Researcher: The target is the co-chaperone protein HscB homolog from Pasteurellaceae: MFNPFELFSLPVSFQLDLAMLSQQYLQLQKQLHPDNFAAASEQEQRLALQKSTQVNDAYQILKDPILRAEAILSLALQKPVDNENTTHDLAFLMQQMELREQLEEAEAQQDEQKLADLQQQTAASYQQNIAVLAEKIAQQDWTGTKQTIDRLKFIKKLQQEIERLEEKLFDF

The starting nanobody, numbered sequentially along its chain, is: QVQLVESGGGLVQVGGSLRLSCVVSGSFFSTRTIGWYRQAPGKRREMVADINGFYITEYAGSVKGRFTISRDNAKKTSYLQMNNVKPEDTGVYYCRLKSKSDYWGQGTQVTVSS

Co-folded model of the target and the binder:
């Protein structure tokens, strides 16, 4: 199983020192820069490029709390995380449907303040579920971890729709 | 037109504190990343901090633990709280609004003296 934490010599943990991660990422990419392999064999140049891509992919995974949590879950279950929907909390789904209805009303009324209010609610929901995610991982509640990851994906999708409408309606 | 106006710069003693403000007008704000950059004389402009629409923050290693970025979406304003300042914090501080294209303010000077 691919372990992105190992590339940066970090423990498998949801809590992560992002400044240290960024420093280690930059150091690795400096070492792997093509200029350092200009006199190397074609095979060595290919391996450096492959490693640089792997390092970049691992960095993107660890920097994003959702991808980081999926990596932790995948490592704990010793299998890839399934993207298929599972049981969702009905209360959460009803809340998401209400927020999307409000989004449609804001679009119809071209109401910039309503979109900003929706973004604030969406950001609050995101922060709340990030805290829940950290707790579920610490408890090794992998079913709860998967459920919370799925909630966060819904929340990010709603934010993307808010941003798209802001750009459509109010980007001059 | 989009405008970003920084304020709050000035002279501050080593170890002191300063709060910078950036007011954004002419653009939607709440989903967009806003950040602070700085440029010392003869050096490249470097990232200091940014904050996105989910209030997730990122800091340069040199300022982490000392500076705090925040935002007030109702006022379309970002703040940079600078604590325990050092001589190397001297420079012009610019705010940046990330959208389809980047928008920059004119900058505000911060000078750290002993």

All structures and binding effects here are computed, and none is measured.

The first trial changes the binder's G to R at position 26, S to H at 27 and F to L at 54. What happens?

Modeller: The set is predicted to strengthen binding and becomes the running best. In CDR2, L54 keeps the phenylalanine's packing on target A123, Y126 and Q159, losing T122. Neither CDR1 replacement makes a steady contact, while binder R32 switches its salt bridge from target D171 to E163. No single replacement can be credited.

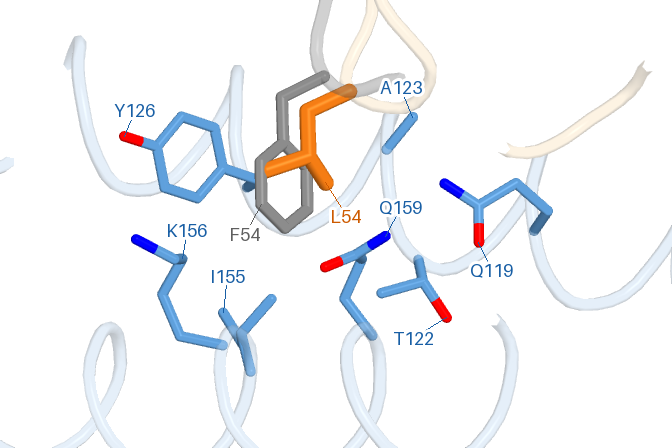
F to L at position 54 near target A123, Y126 and Q159, with the old side chain gray, the new one orange and target residues blue. Each close-up shows one of several predicted models, with close polar atoms joined by dashes; a bond that most other predictions lack is treated as absent in the text.

Researcher: What about S to K at position 30 with L to A at 54?

Modeller: Predicted binding is far weaker, with no reliable pose. Binder S30 had hydrogen-bonded to target E166 beside A116 and Q119. Lysine may crowd that spot, or alanine may be too short to replace leucine's packing.

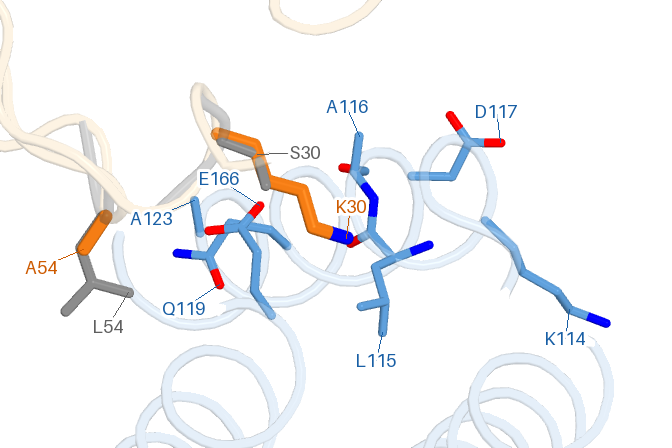
Both replacements, overlaid on the earlier pose near target A116, Q119, A123 and E166.

Researcher: And H to S at position 27, L to F at 54 and I to V at 56?

Modeller: Predicted binding is essentially unchanged, so the running best stays. Binder F54 adds target K156 to the leucine's contacts, V56 loses most of its packing on target Y126, and S27 only grazes the target. Position 54 seems to accept either hydrophobic side chain.

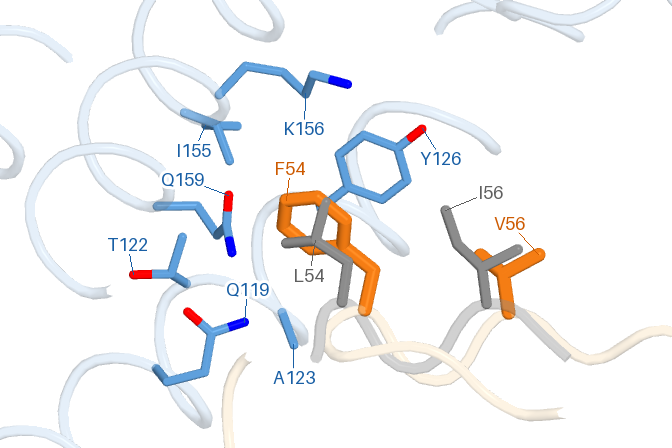
L to F at position 54 and I to V at 56, near target A123, Y126 and K156.

Researcher: How do R to N at position 32 and Y to K at 55 fare?

Modeller: They are predicted to weaken binding greatly, leaving no trustworthy pose. Asparagine cannot reproduce binder R32's salt bridges to target E163 and E167, and lysine removes the ring that rested on target A123. Either loss could matter.

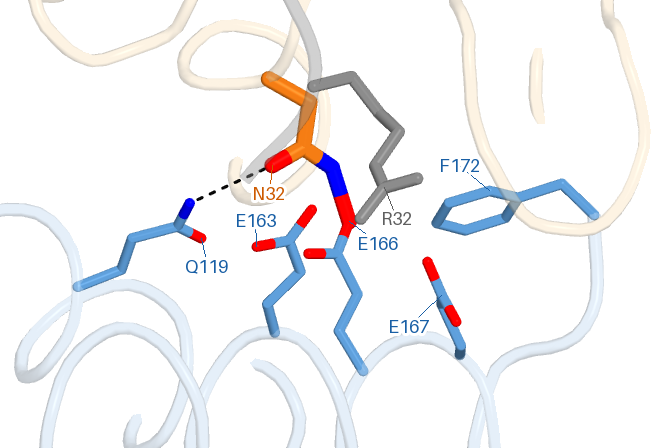
R to N at position 32, near target E163, E166 and E167.

Researcher: What of S to Q at position 30 and G to Q at 53?

Modeller: This variant is predicted to bind far more weakly, and its placement is uncertain. Binder S30 hydrogen-bonded to target E166, and the backbone of binder G53 to target Q119. Such close approaches may leave little room for glutamine.

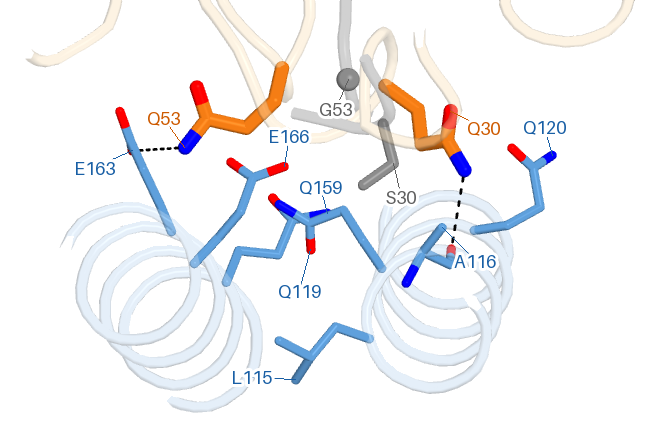
Glutamines at positions 30 and 53, near target Q119 and E166.

Researcher: Next is F to N at position 28 with Y to K at 103.

Modeller: The pair is predicted to strengthen binding and is carried forward. Binder F28 lay against target E166, E167, F170 and D171. In a shifted pose, N28 hydrogen-bonds to target E112 and E166, and binder R26 forms salt bridges with both. A small polar residue plausibly suits this acidic patch, though position 103, without steady contacts before or after, may also contribute.

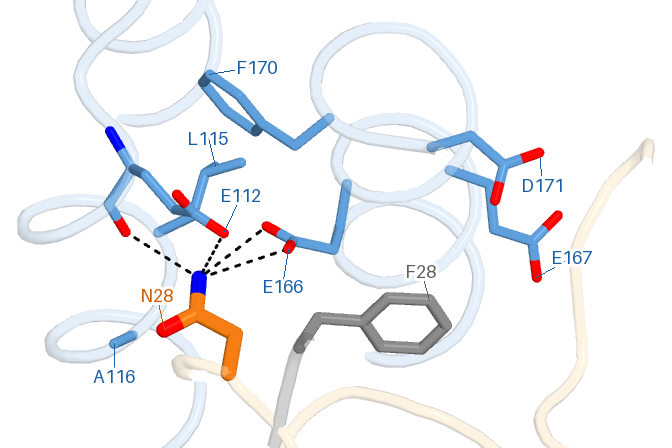
F to N at position 28, near target E112, E166 and F170.

Researcher: What follows from I to P at position 56 and S to N at 101?

Modeller: Binding is predicted to weaken sharply, with no dependable pose. Binder I56 packed against target K156, while S101 only brushed the target's tail. Proline may distort CDR2, but its effect is not isolated.

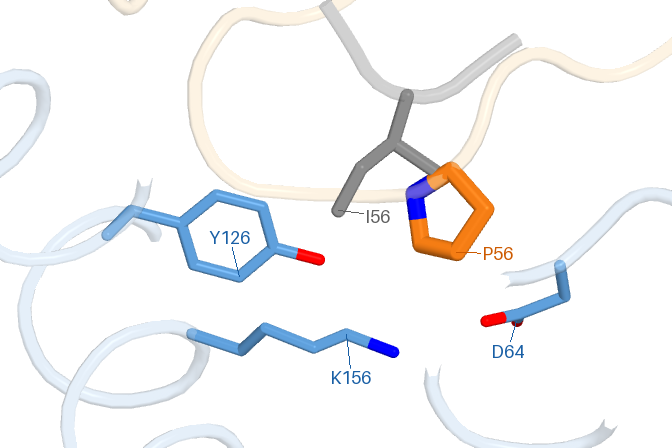
I to P at position 56, overlaid on the earlier pose near target Y126 and K156.

Researcher: And I to D at position 56 with K to R at 100?

Modeller: This design is predicted to bind more tightly and becomes the running best. Binder D56 turns packing against target K156 into a salt bridge. In CDR3, R100 keeps the lysine's backbone hydrogen bond to target D171, adding a salt bridge there and a hydrogen bond to target E167's backbone. Both replacements complement nearby charges, so either may help.

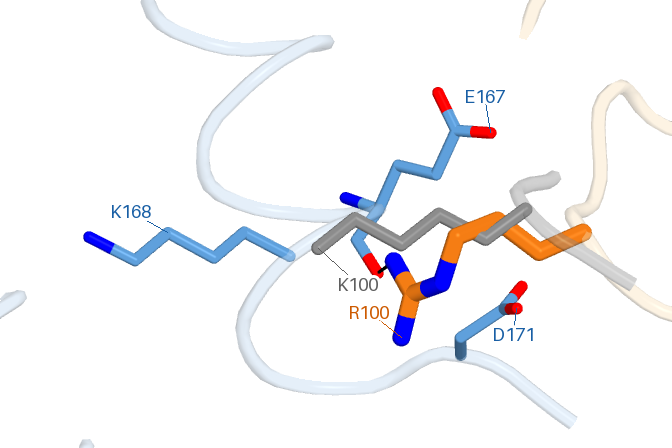
K to R at position 100, near target E167 and D171.

Researcher: What about T to H at both positions 31 and 33?

Modeller: Much weaker binding is predicted, without a credible pose. Binder T31 nestled among target Q119, I162, E163 and E166, and T33 hydrogen-bonded to target E163. The rings may be too bulky here.

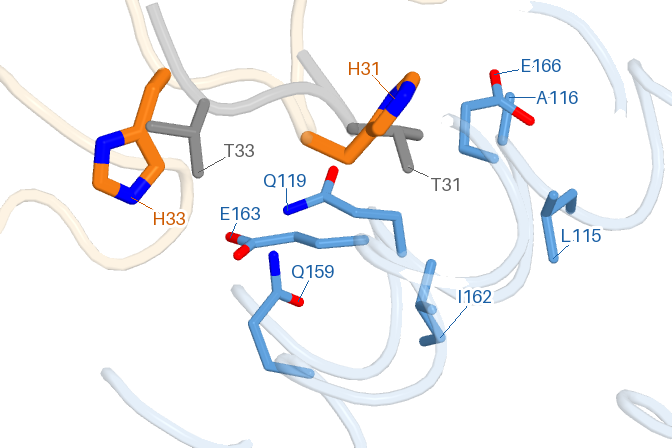
Histidines at positions 31 and 33, near target Q119, I162 and E163.

Researcher: How about N to G at position 52 and S to N at 101?

Modeller: They are predicted to weaken binding greatly. The old residues scarcely met the target and the new ones make no steady contact, so local contacts explain little. The pose shifts, however, and binder R26 loses both salt bridges.

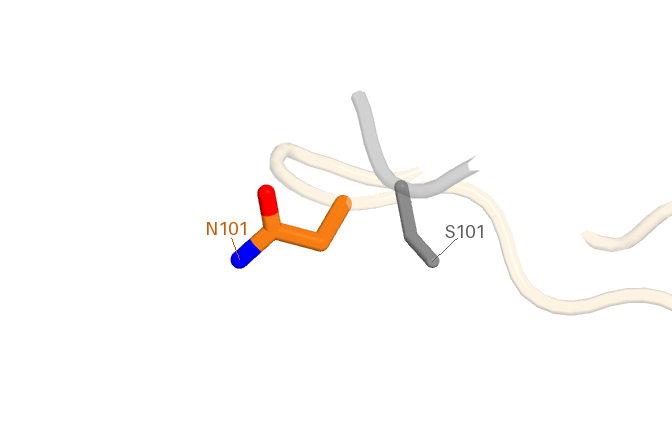
S to N at position 101, with the old binder overlaid on the new pose and no target residue close enough to draw.

Researcher: Then T to E at position 33 with R to K at 100?

Modeller: That variant is predicted to bind much more weakly. Binder E33 loses the threonine's hydrogen bonds to target E163, perhaps through charge repulsion. K100 retains only the salt bridge to target D171, and a pose shift breaks binder R26's salt bridges.

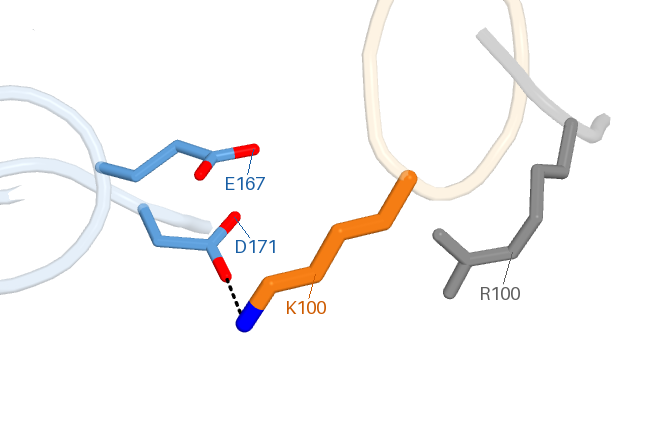
R to K at position 100 near target E167 and D171, with the old binder overlaid on the new pose.

Researcher: What do G to H at position 53 and L to M at 54 do?

Modeller: Predicted binding falls steeply, and no pose is convincing. Histidine may obstruct the backbone hydrogen bond from binder G53 to target Q119, or flexible methionine may fit leucine's site less well.

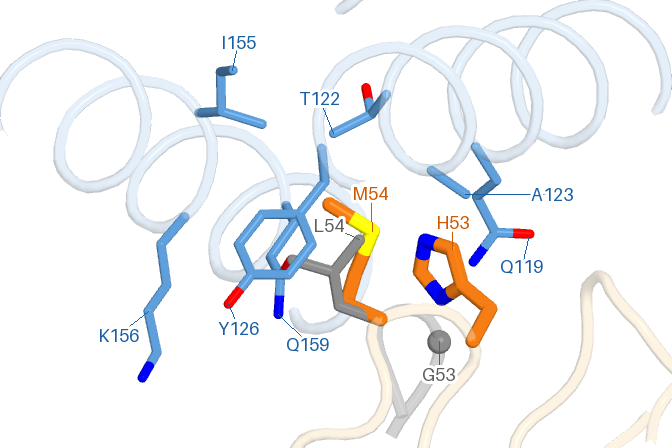
Histidine at position 53 and methionine at 54, near target Q119, A123 and Y126.

Researcher: And T to R at position 33 with T to Q at 57?

Modeller: The pair is predicted to weaken binding. Binder R33 trades hydrogen bonds to target E163 for a salt bridge, while Q57 loses the hydrogen bond to target K63. Binder N28 also lets go of target E166. A new charge pair apparently does not offset those losses.

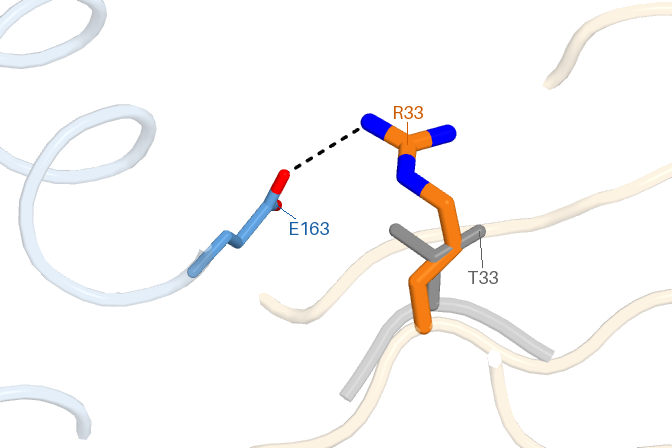
T to R at position 33, beside target E163.

Researcher: What about R to L at position 26 and L to I at 54?

Modeller: Binding is predicted to be far weaker. Binder I54 keeps the same partners as leucine. L26 still packs on target F172 but loses the salt bridges to target E112 and E166 and the hydrogen bond to F170's backbone, making it the likelier cause.

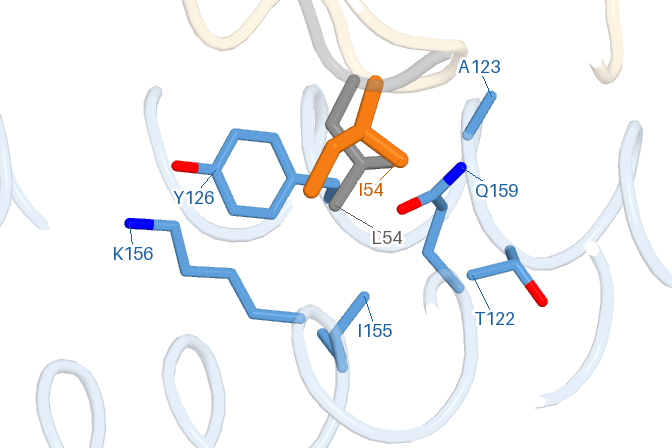
L to I at position 54, near target A123, Y126, K156 and Q159.

Researcher: Suppose we take S to Y at position 30, T to F at 57 and R to H at 100?

Modeller: Together they are predicted to weaken binding severely. Binder Y30 gains packing on target A116 and Q119 in a shifted pose. However, F57 loses the hydrogen bond to target K63, H100 only skims target E167 and D171, and binder R26's salt bridges disappear.

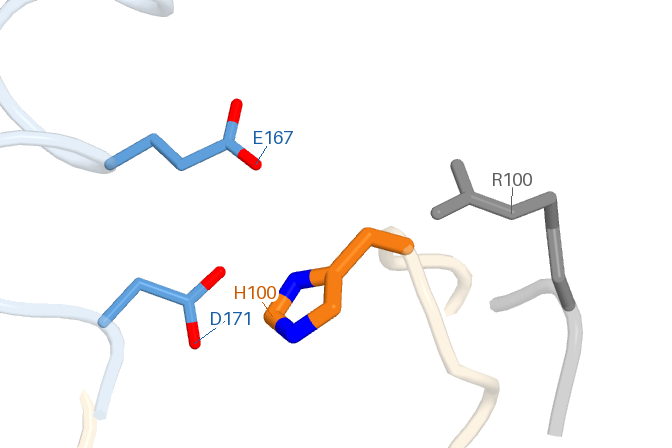
R to H at position 100 near target E167 and D171, with the old binder overlaid on the new pose.

Researcher: How do H to S at position 27 and N to F at 28 compare?

Modeller: This design is predicted to bind more weakly. Binder S27 loses the histidine's hydrogen bond to target Q113, and F28 exchanges a hydrogen bond to target E166 for packing on E166 and F170. The pose moves and binder R26 loses its salt bridges, suggesting that N28 helps position it.

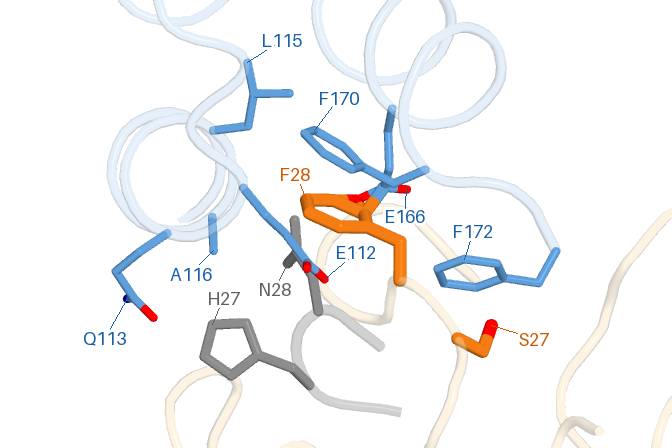
Serine at position 27 and phenylalanine at 28, near target Q113, E166 and F170.

Researcher: And R to M at position 26 with T to Q at 31?

Modeller: A large weakening is predicted, with no reliable pose. Methionine removes binder R26's charge beside target E112 and E166, and glutamine may overfill binder T31's niche by target I162.

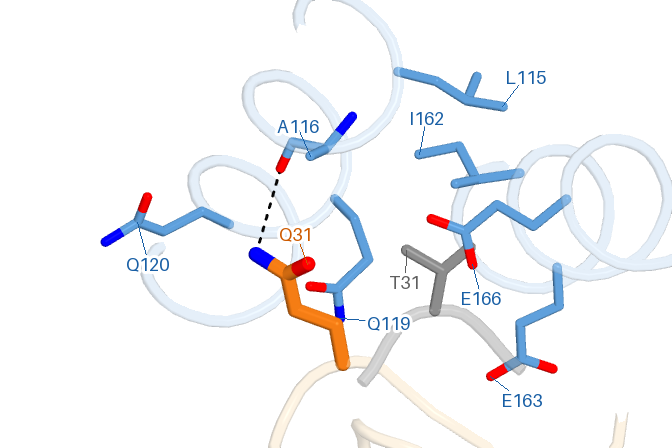
T to Q at position 31, near target Q119, I162 and E166.

Researcher: Which design is best overall?

Modeller: The one from trial 8, predicted to bind far more tightly than the start through a confidently modelled interface. It carries R26, H27, N28, L54, D56, R100 and K103: QVQLVESGGGLVQVGGSLRLSCVVSRHNFSTRTIGWYRQAPGKRREMVADINGLYDTEYAGSVKGRFTISRDNAKKTSYLQMNNVKPEDTGVYYCRLKSRSDKWGQGTQVTVSS

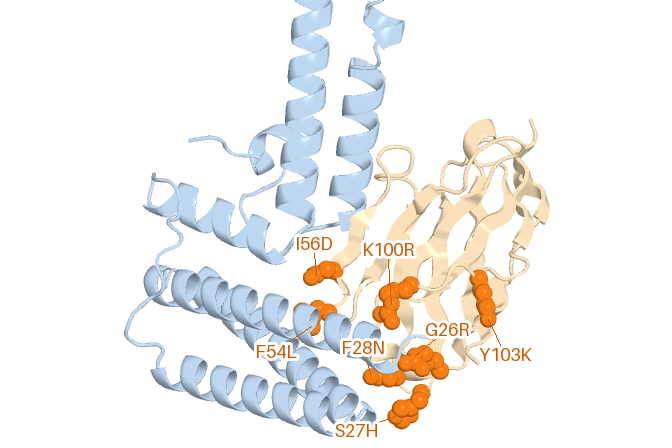
The final complex, with the target pale blue, the binder pale orange and side chains that differ from the start as orange spheres.

Researcher: What does this target want from a binder?

Modeller: The predictions favor arginines at binder positions 26, 32 and 100, facing target E112, E166, E167 and D171, with polar H27 and N28 supplying hydrogen bonds. In CDR2, they favor leucine or phenylalanine at 54 against target A123 and Y126, aspartate at 56 opposite K156, and threonine at 57 beside K63.

They disfavor removing those arginines, enlarging the binder's small S30, T31, T33 and G53, or putting proline at 56. Because replacements always came in groups, each of these preferences remains an inference.